# Side-chain replacements in a minibinder against a Micrococcaceae protein

The target is the Micrococcaceae protein named "Sporulation and spore germination", or possibly one domain of it.

Target sequence: MTAYYVLLDDGGSNGVRFGCNDSLVGMDSAAPDSDPLPAAIGALLQGTGGAGMPGPGAGPAREMYNALADSGLKFLSGSFDGTTVTVYLAGALSLGGVCDIPRVEAQLTQTAVAAVGAIRAEIYVNGQPLKEALRQD

Starting binder sequence: SPYNFRIKLTPSQMDFALSILAFIYRPEGGRMTKDEFLRMFLELAEVAIEQAKKAGREGEEKNRIVYTSDEAWSAFLRRIQ

Predicted starting complex, target first:
């Protein structure tokens, strides 16, 4: 399974460029014993896995960043209809700044999509679409 | 069932949990089992209690009602009718 983390201001050099000139970077781990979706999302929400680990690439050693590390979110349920993966989360979002908005969205979306091979993701926090939940933080 | 509990919640905390689970149930077409409901209900109840604590609403503890797992399930079934 793959969980997605951030290299701050990497400009796409070591991953997919997004947001505030960051790179989105996948960290592979052993296949879970169970459903890959709750396993992959759970890794992000527990603040473990790739966060704080050295990132790929040349130059000064840079740790991977997890914008979800300080949030109190829990995975409730997920489903996949063959096109869209839907993820229901509950708890509190905690953002360090405005650039964490695209980071949270990219990390959750790409991790969910990759877990099940979806085309798109729909993510809910406490019954609200993720974009709405991010505005209220 | 591995989920057999008694929990104290205010009516608003109960409504928070049931409203979210009713939302999840409707998009999924009614495939939620009792055990899946009770697992998610406990997670949402903990969220609601923690949110009240962070908001300084611990004084509402005197308004809490004891719910059993069976009562929570029955309340949910009535909610989604």
């Amino acid at each position: 399974m793959t969980a997605y983390y951030v290299l701050l201001d990497d400009g796409g050099s070591n991953g997919v460029r997004f947001g505030c000139n960051d790179s989105l970077v996948g960290m592979d781990s052993a296949a879970p014993d169970s459903d890959p979706l709750p396993a992959a999302i759970g890794a992000l929400l527990q603040g473990t896995g790739g966060a704080g680990m050295p990132g790929p690439g040349a130059g000064p050693a840079r740790e991977m960043y997890n914008a979800l590390a300080d949030s109190g979110l829990k995975f409730l349920s997920g489903s996949f209809d063959g096109t869209t993966v839907t993820v229901y989360l509950a708890g509190a979002l905690s953002l360090g700044g405005v650039c964490d908005i695209p980071r949270v969205e990219a990390q959750l979306t790409q991790t969910a999509v990759a877990a099940v091979g979806a085309i798109r993701a729909e993510i809910y926090v406490n019954g609200q679409p993720l974009k709405e939940a991010l505005r209220q933080d | 069932s591995p989920y057999n509990f008694r929990i104290k919640l205010t009516p608003s905390q109960m409504d928070f949990a049931l409203s979210i689970l009713a939302f999840i149930y409707r998009p999924e077409g009614g495939r939620m089992t009792k055990d899946e409901f009770l697992r998610m209900f406990l997670e949402l109840a903990e969220v609601a209690i923690e949110q009240a604590k962070k908001a300084g609403r611990e004084g509402e503890e005197k308004n809490r009602i004891v719910y059993t797992s069976d009562e929570a399930w029955s309340a949910f079934l009535r909610r989604i009718q």

All structures and binding outcomes described here come from computational prediction rather than measurement.

## Step 1: R39→M

Binder R39, on helix 2, hydrogen-bonds to the backbone of target L76. What happens when methionine takes its place?

The variant is inferior by the score, so the starting design remains the baseline, the best design so far. No reliable binding pose emerges. Methionine's side chain cannot donate that hydrogen bond, which may matter to the starting interface.

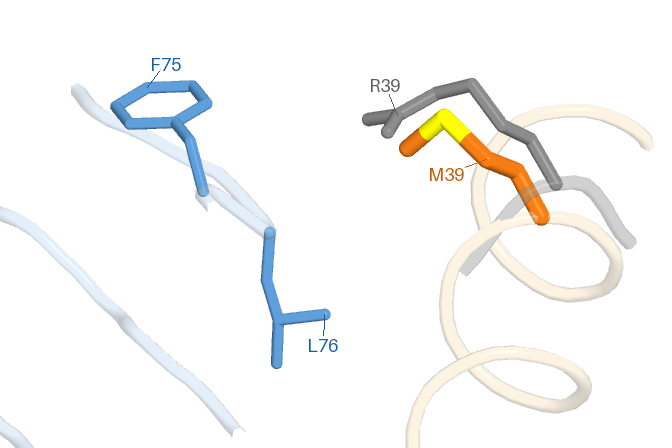
R39→M near target F75 and L76, with the old side chain gray, the new one orange and target residues blue. Here and below, any dashes link polar atoms that lie close in one sampled model; a bond that most other predictions lack is treated as absent in the text.

## Step 2: I20→A

On helix 1, binder I20 rests against target N126. How does alanine fare there?

By the score, it is inferior to the baseline and is dropped. The binder's placement becomes uncertain, perhaps because a lone methyl group is too short to maintain the packing against N126.

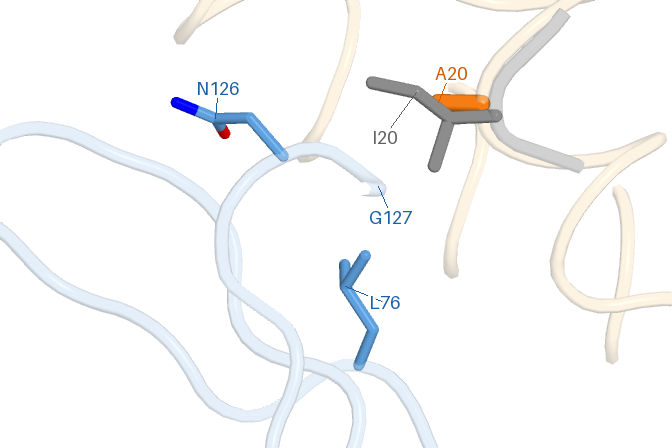
I20→A, laid onto the earlier pose, with target L76, N126 and G127.

## Step 3: L44→F

Binder L44, on helix 2, makes a hydrophobic contact with target L76. What does an aromatic replacement do?

Phenylalanine is inferior by the score, and leucine stays. The model cannot place this variant with confidence. A broad, rigid ring may not fit the space that leucine occupies.

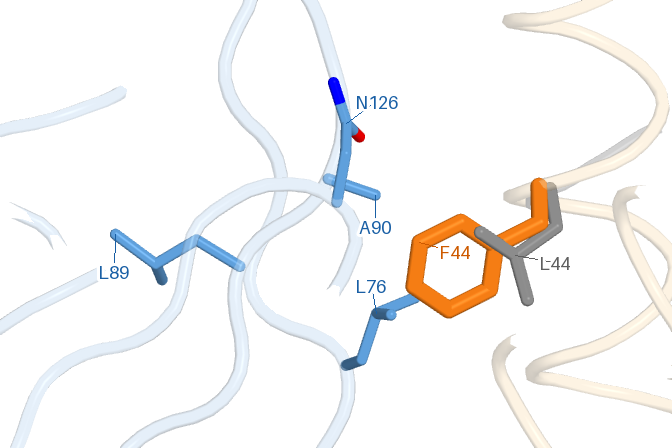
L44→F, laid onto the earlier pose, with target L76, L89, A90 and N126.

## Step 4: I20→H

Target N126, the packing partner of binder I20, is polar. How does histidine compare with isoleucine beside it?

This replacement is inferior by the score and is set aside. With no dependable pose, there are no new contacts to read. The position probably prefers a compact aliphatic group to a polar ring, despite its polar neighbor.

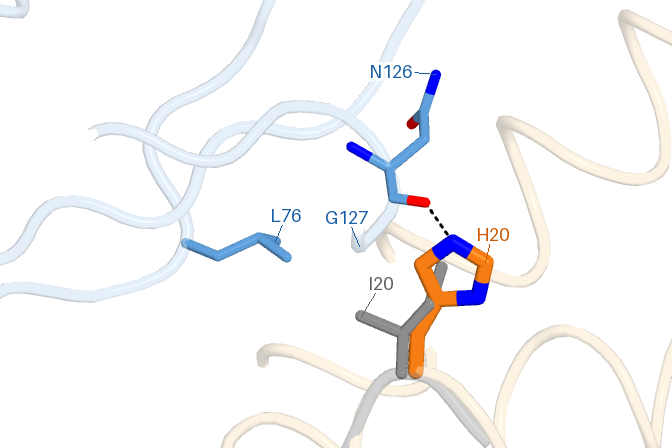
I20→H with target L76, N126 and G127.

## Step 5: I24→T

Binder I24, on helix 1, lies against target Y88. What follows from substituting threonine, which is also branched but smaller and polar?

The result is inferior by the score, leaving the baseline unchanged. No convincing arrangement of the complex is found. Threonine plausibly offers too little nonpolar surface to the tyrosine.

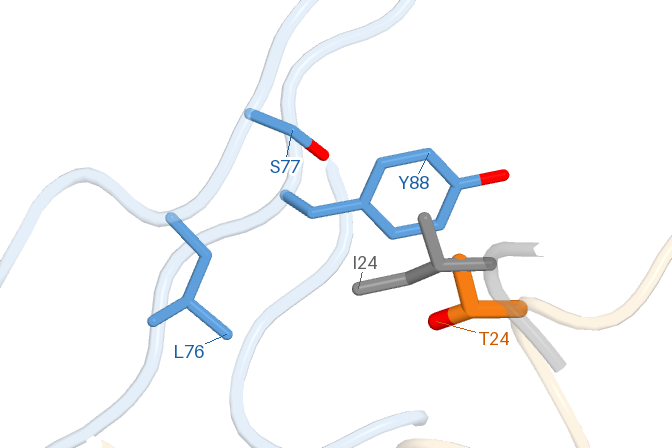
I24→T with target L76, S77 and Y88.

## Step 6: R39→E

Glutamate reverses the charge of binder R39, which bonds to the target's L76 backbone. How does the design respond?

It is inferior by the score, and arginine remains. The pose is again uncertain. Like methionine, glutamate cannot stand in as a hydrogen-bond donor, suggesting that this particular baseline leans on the bond.

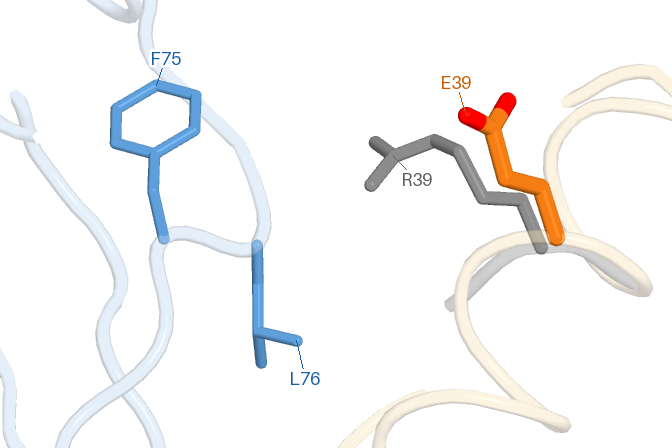
R39→E with target F75 and L76.

## Step 7: I24→R

What if binder I24, in contact with target Y88, becomes a long, charged arginine?

The two designs are about level by the score, so I24 is retained. The variant adopts a different pose, in which R24 hydrogen-bonds to the backbone of target N126. That arrangement may offset the lost Y88 contact, so the tie does not show that arginine suits the original pose.

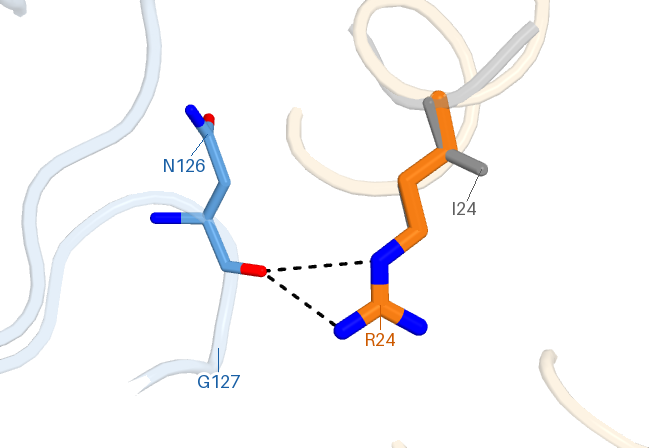
I24→R, with the old binder laid onto the new pose, near target N126 and G127.

## Step 8: I20→V

Valine shortens binder I20, which touches target N126, by a single carbon. What is the effect?

The variant is far superior by the score and becomes the baseline. V20 still sits against N126, so the contacts do not explain the gain. Given the results for alanine and histidine, one inference is that the site needs a nonpolar side chain of closely matched size.

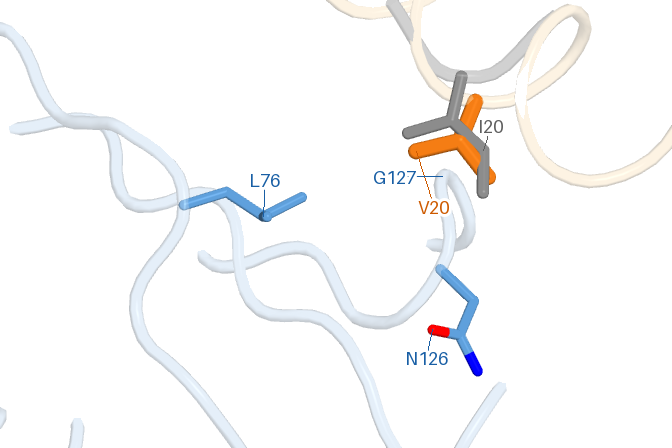
I20→V with target L76, N126 and G127.

## Step 9: Q51→F

Binder Q51, on helix 2, only grazes the target's loop residues G91, A92 and N126. What comes of putting phenylalanine there?

By the score, the replacement is far inferior, and Q51 stays. The prediction no longer settles on a trustworthy pose. The ring may crowd the loops: a light contact need not mean there is room to fill.

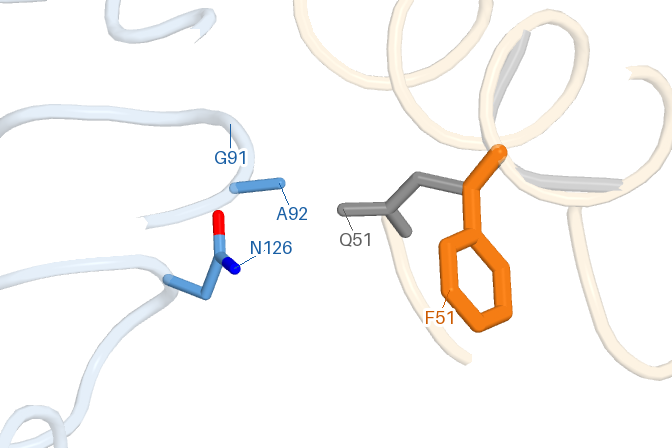
Q51→F, laid onto the earlier pose, with target G91, A92 and N126.

## Step 10: E43→I

Binder E43, on helix 2, forms a salt bridge with target K74 and touches target L76. How does uncharged isoleucine compare?

Isoleucine is far superior by the score and joins V20 in the baseline. The salt bridge is gone, and I43 nestles against both K74 and L76. Lysine's hydrocarbon stem and the nearby leucine likely form a nonpolar patch, where packing is worth more than an ion pair that competes with water.

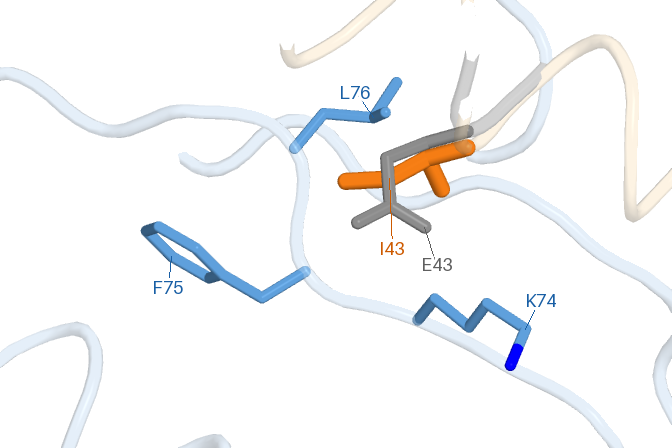
E43→I with target K74, F75 and L76.

## Step 11: F16→T

On helix 1, binder F16 leans on target N126. What happens when its ring gives way to threonine?

The design is inferior by the score, so F16 is kept. T16 makes no consistent contact with the target, presumably because it cannot span the distance to N126.

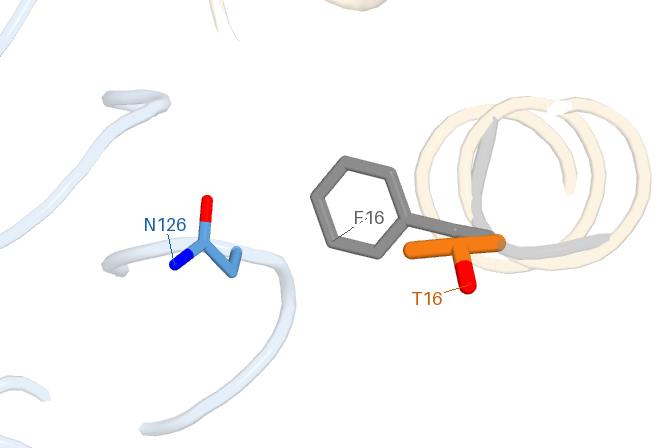
F16→T with target N126.

## Step 12: M40→Y

Binder M40, on helix 2, packs against target L76. What does tyrosine, with its ring and hydroxyl, do here?

It is far inferior by the score and is discarded. Y40 touches target L76 and S77 and hydrogen-bonds to S77, but binder R39 loses its bond to the L76 backbone. The stiff ring may displace its surroundings where flexible methionine fits, at a cost the added contacts do not repay.

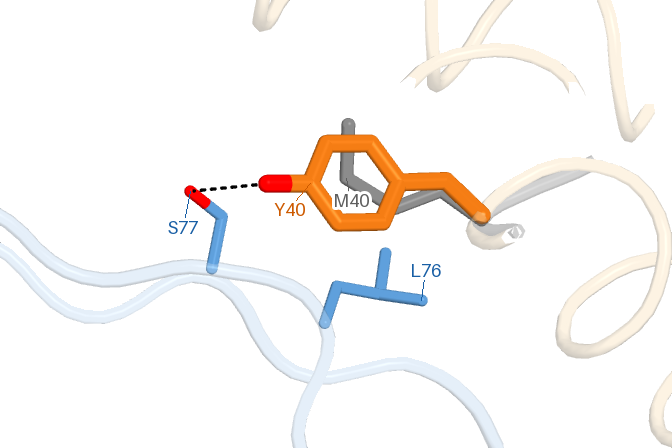
M40→Y with target L76 and S77.

## Step 13: V47→D

In the current baseline, binder V47 on helix 2 meets target K74, A90 and G91. How does an aspartate fare near that lysine?

Aspartate is inferior by the score, and valine remains. D47 merely brushes G91 and forms no salt bridge with K74. A carboxylate is costly to strip of water, so it is probably a poor match for this largely nonpolar surface.

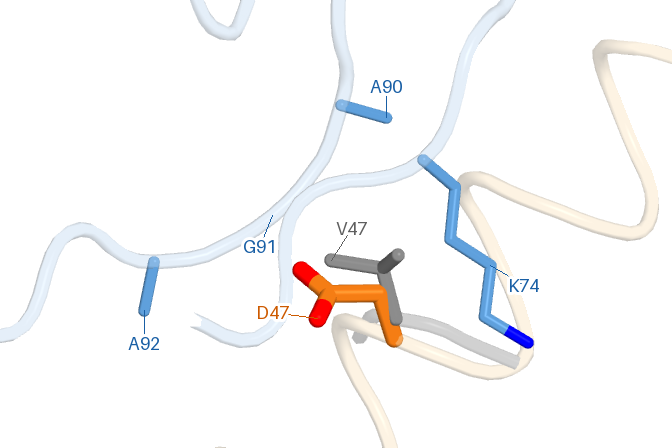
V47→D with target K74, A90, G91 and A92.

## Step 14: P27→K

Binder P27, on helix 1, has only marginal contact with target Y88. What changes with lysine?

This variant is superior by the score, and K27 is carried forward with V20 and I43. It lies along target Y88 and Y124 and forms a salt bridge with target E122. Binder E28 also gains packing and a hydrogen bond with Y88. Lysine seems to suit the site by offering its stem to the rings and its charge to the acid, though removing proline may also help by freeing the backbone.

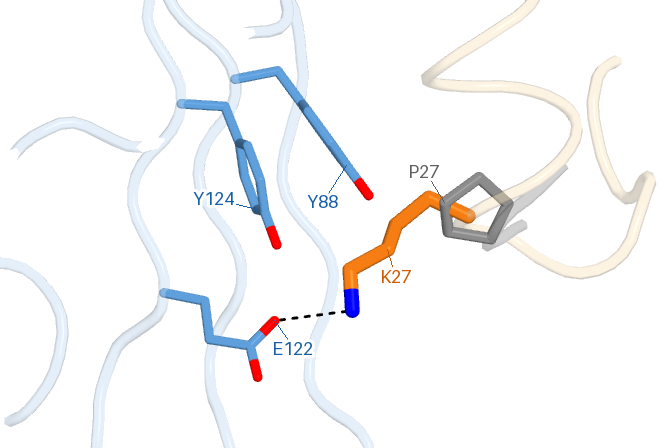
P27→K with target Y88, E122 and Y124.

## Step 15: I43→V

Binder I43 covers target K74 and L76. What does trimming it to valine do?

The score is essentially unchanged, and the baseline keeps I43. V43 touches the same residues, suggesting that either branched, nonpolar side chain serves this patch.

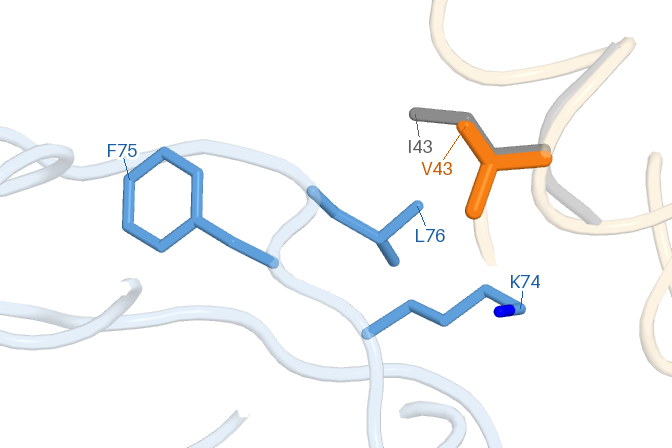
I43→V with target K74, F75 and L76.

## Step 16: E46→L

Binder E46, on helix 2, has a salt bridge with target K74 in the starting design but now scarcely reaches it. How does leucine perform in its place?

The designs are comparable by the score, so E46 stays. L46 finds no lasting partner on the target. The position appears too peripheral in this baseline for a nonpolar group to add packing.

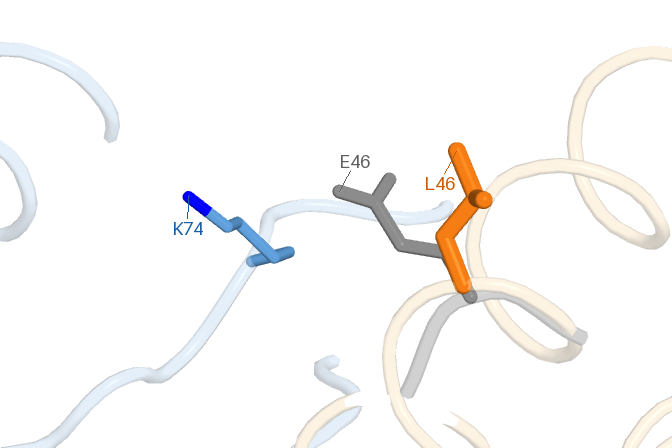
E46→L with target K74.

## Step 17: S12→E

Binder S12, on helix 1, has no regular contact with the target. What is the effect of a negative charge there?

By the score, there is little difference, and serine is retained. E12 also makes no stable contact, which likely explains why its charge matters so little.

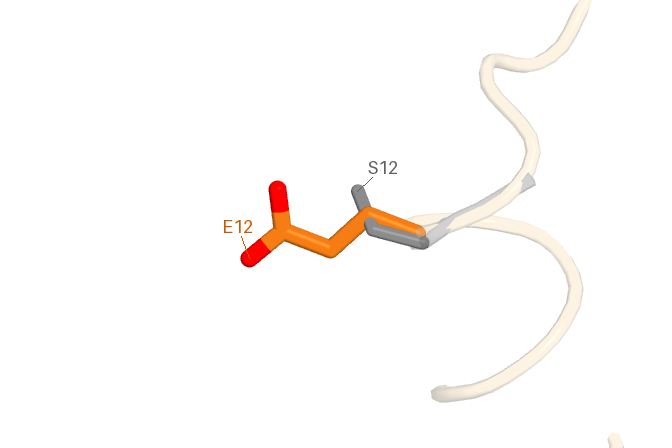
S12→E, with no target residue close enough to be drawn.

## Step 18: R39→E

Binder R39 still hydrogen-bonds to the backbone of target L76. What does glutamate do in a baseline carrying V20, I43 and K27?

This time the variant is roughly equal by the score, and R39 stays. E39 has no persistent contact with the target. Since the same replacement is inferior in step 6, the changes adopted since then may have made the bond dispensable, though these results do not single out any one of them.

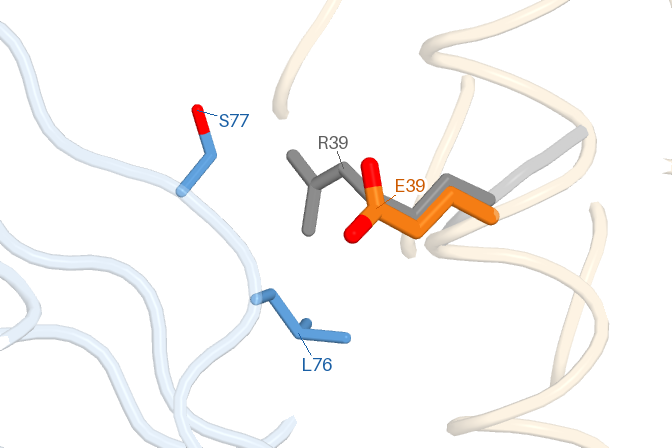
R39→E with target L76 and S77.

## The design with I20→V, P27→K and E43→I

The best design overall carries these three replacements. It is far superior to the starting design by the score, and its interface is predicted with confidence.

Final binder sequence: SPYNFRIKLTPSQMDFALSVLAFIYRKEGGRMTKDEFLRMFLILAEVAIEQAKKAGREGEEKNRIVYTSDEAWSAFLRRIQ

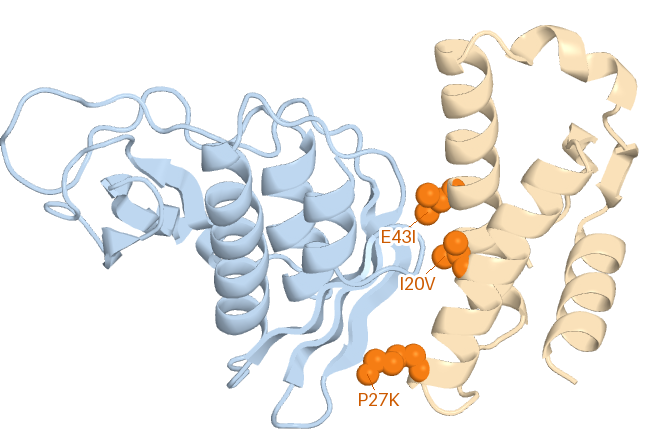
The whole final complex, with the target pale blue, the binder pale orange and the side chains from I20→V, P27→K and E43→I as orange spheres.

## What this target wants from a binder

The predictions favor two helices presenting closely fitted, mostly nonpolar side chains to the target's strands and adjoining loops.

On binder helix 1, they favor the reach of F16 and the compact shape of V20 against target N126. Binder F23, never varied here, contacts target Y88, Y124 and G127, while binder I24 supplies nonpolar surface to Y88. At binder position 27, a long, positive side chain can lie along the target's tyrosines and pair with its E122. Beside it, binder E28 hydrogen-bonds to target S79 and Y88.

On helix 2, the predictions favor nonaromatic, hydrophobic M40 and L44 against target L76, isoleucine or valine at position 43 against target K74 and L76, and small, nonpolar V47 against target K74, A90 and G91. In the final design, binder positions 12, 39 and 46 tolerate the replacements tried.

The predictions argue against aromatic bulk at binder positions 40, 44 and 51, threonine at 16 or 24, alanine or histidine at 20, and aspartate at 47. Near target K74, they reward nonpolar packing over an opposite charge.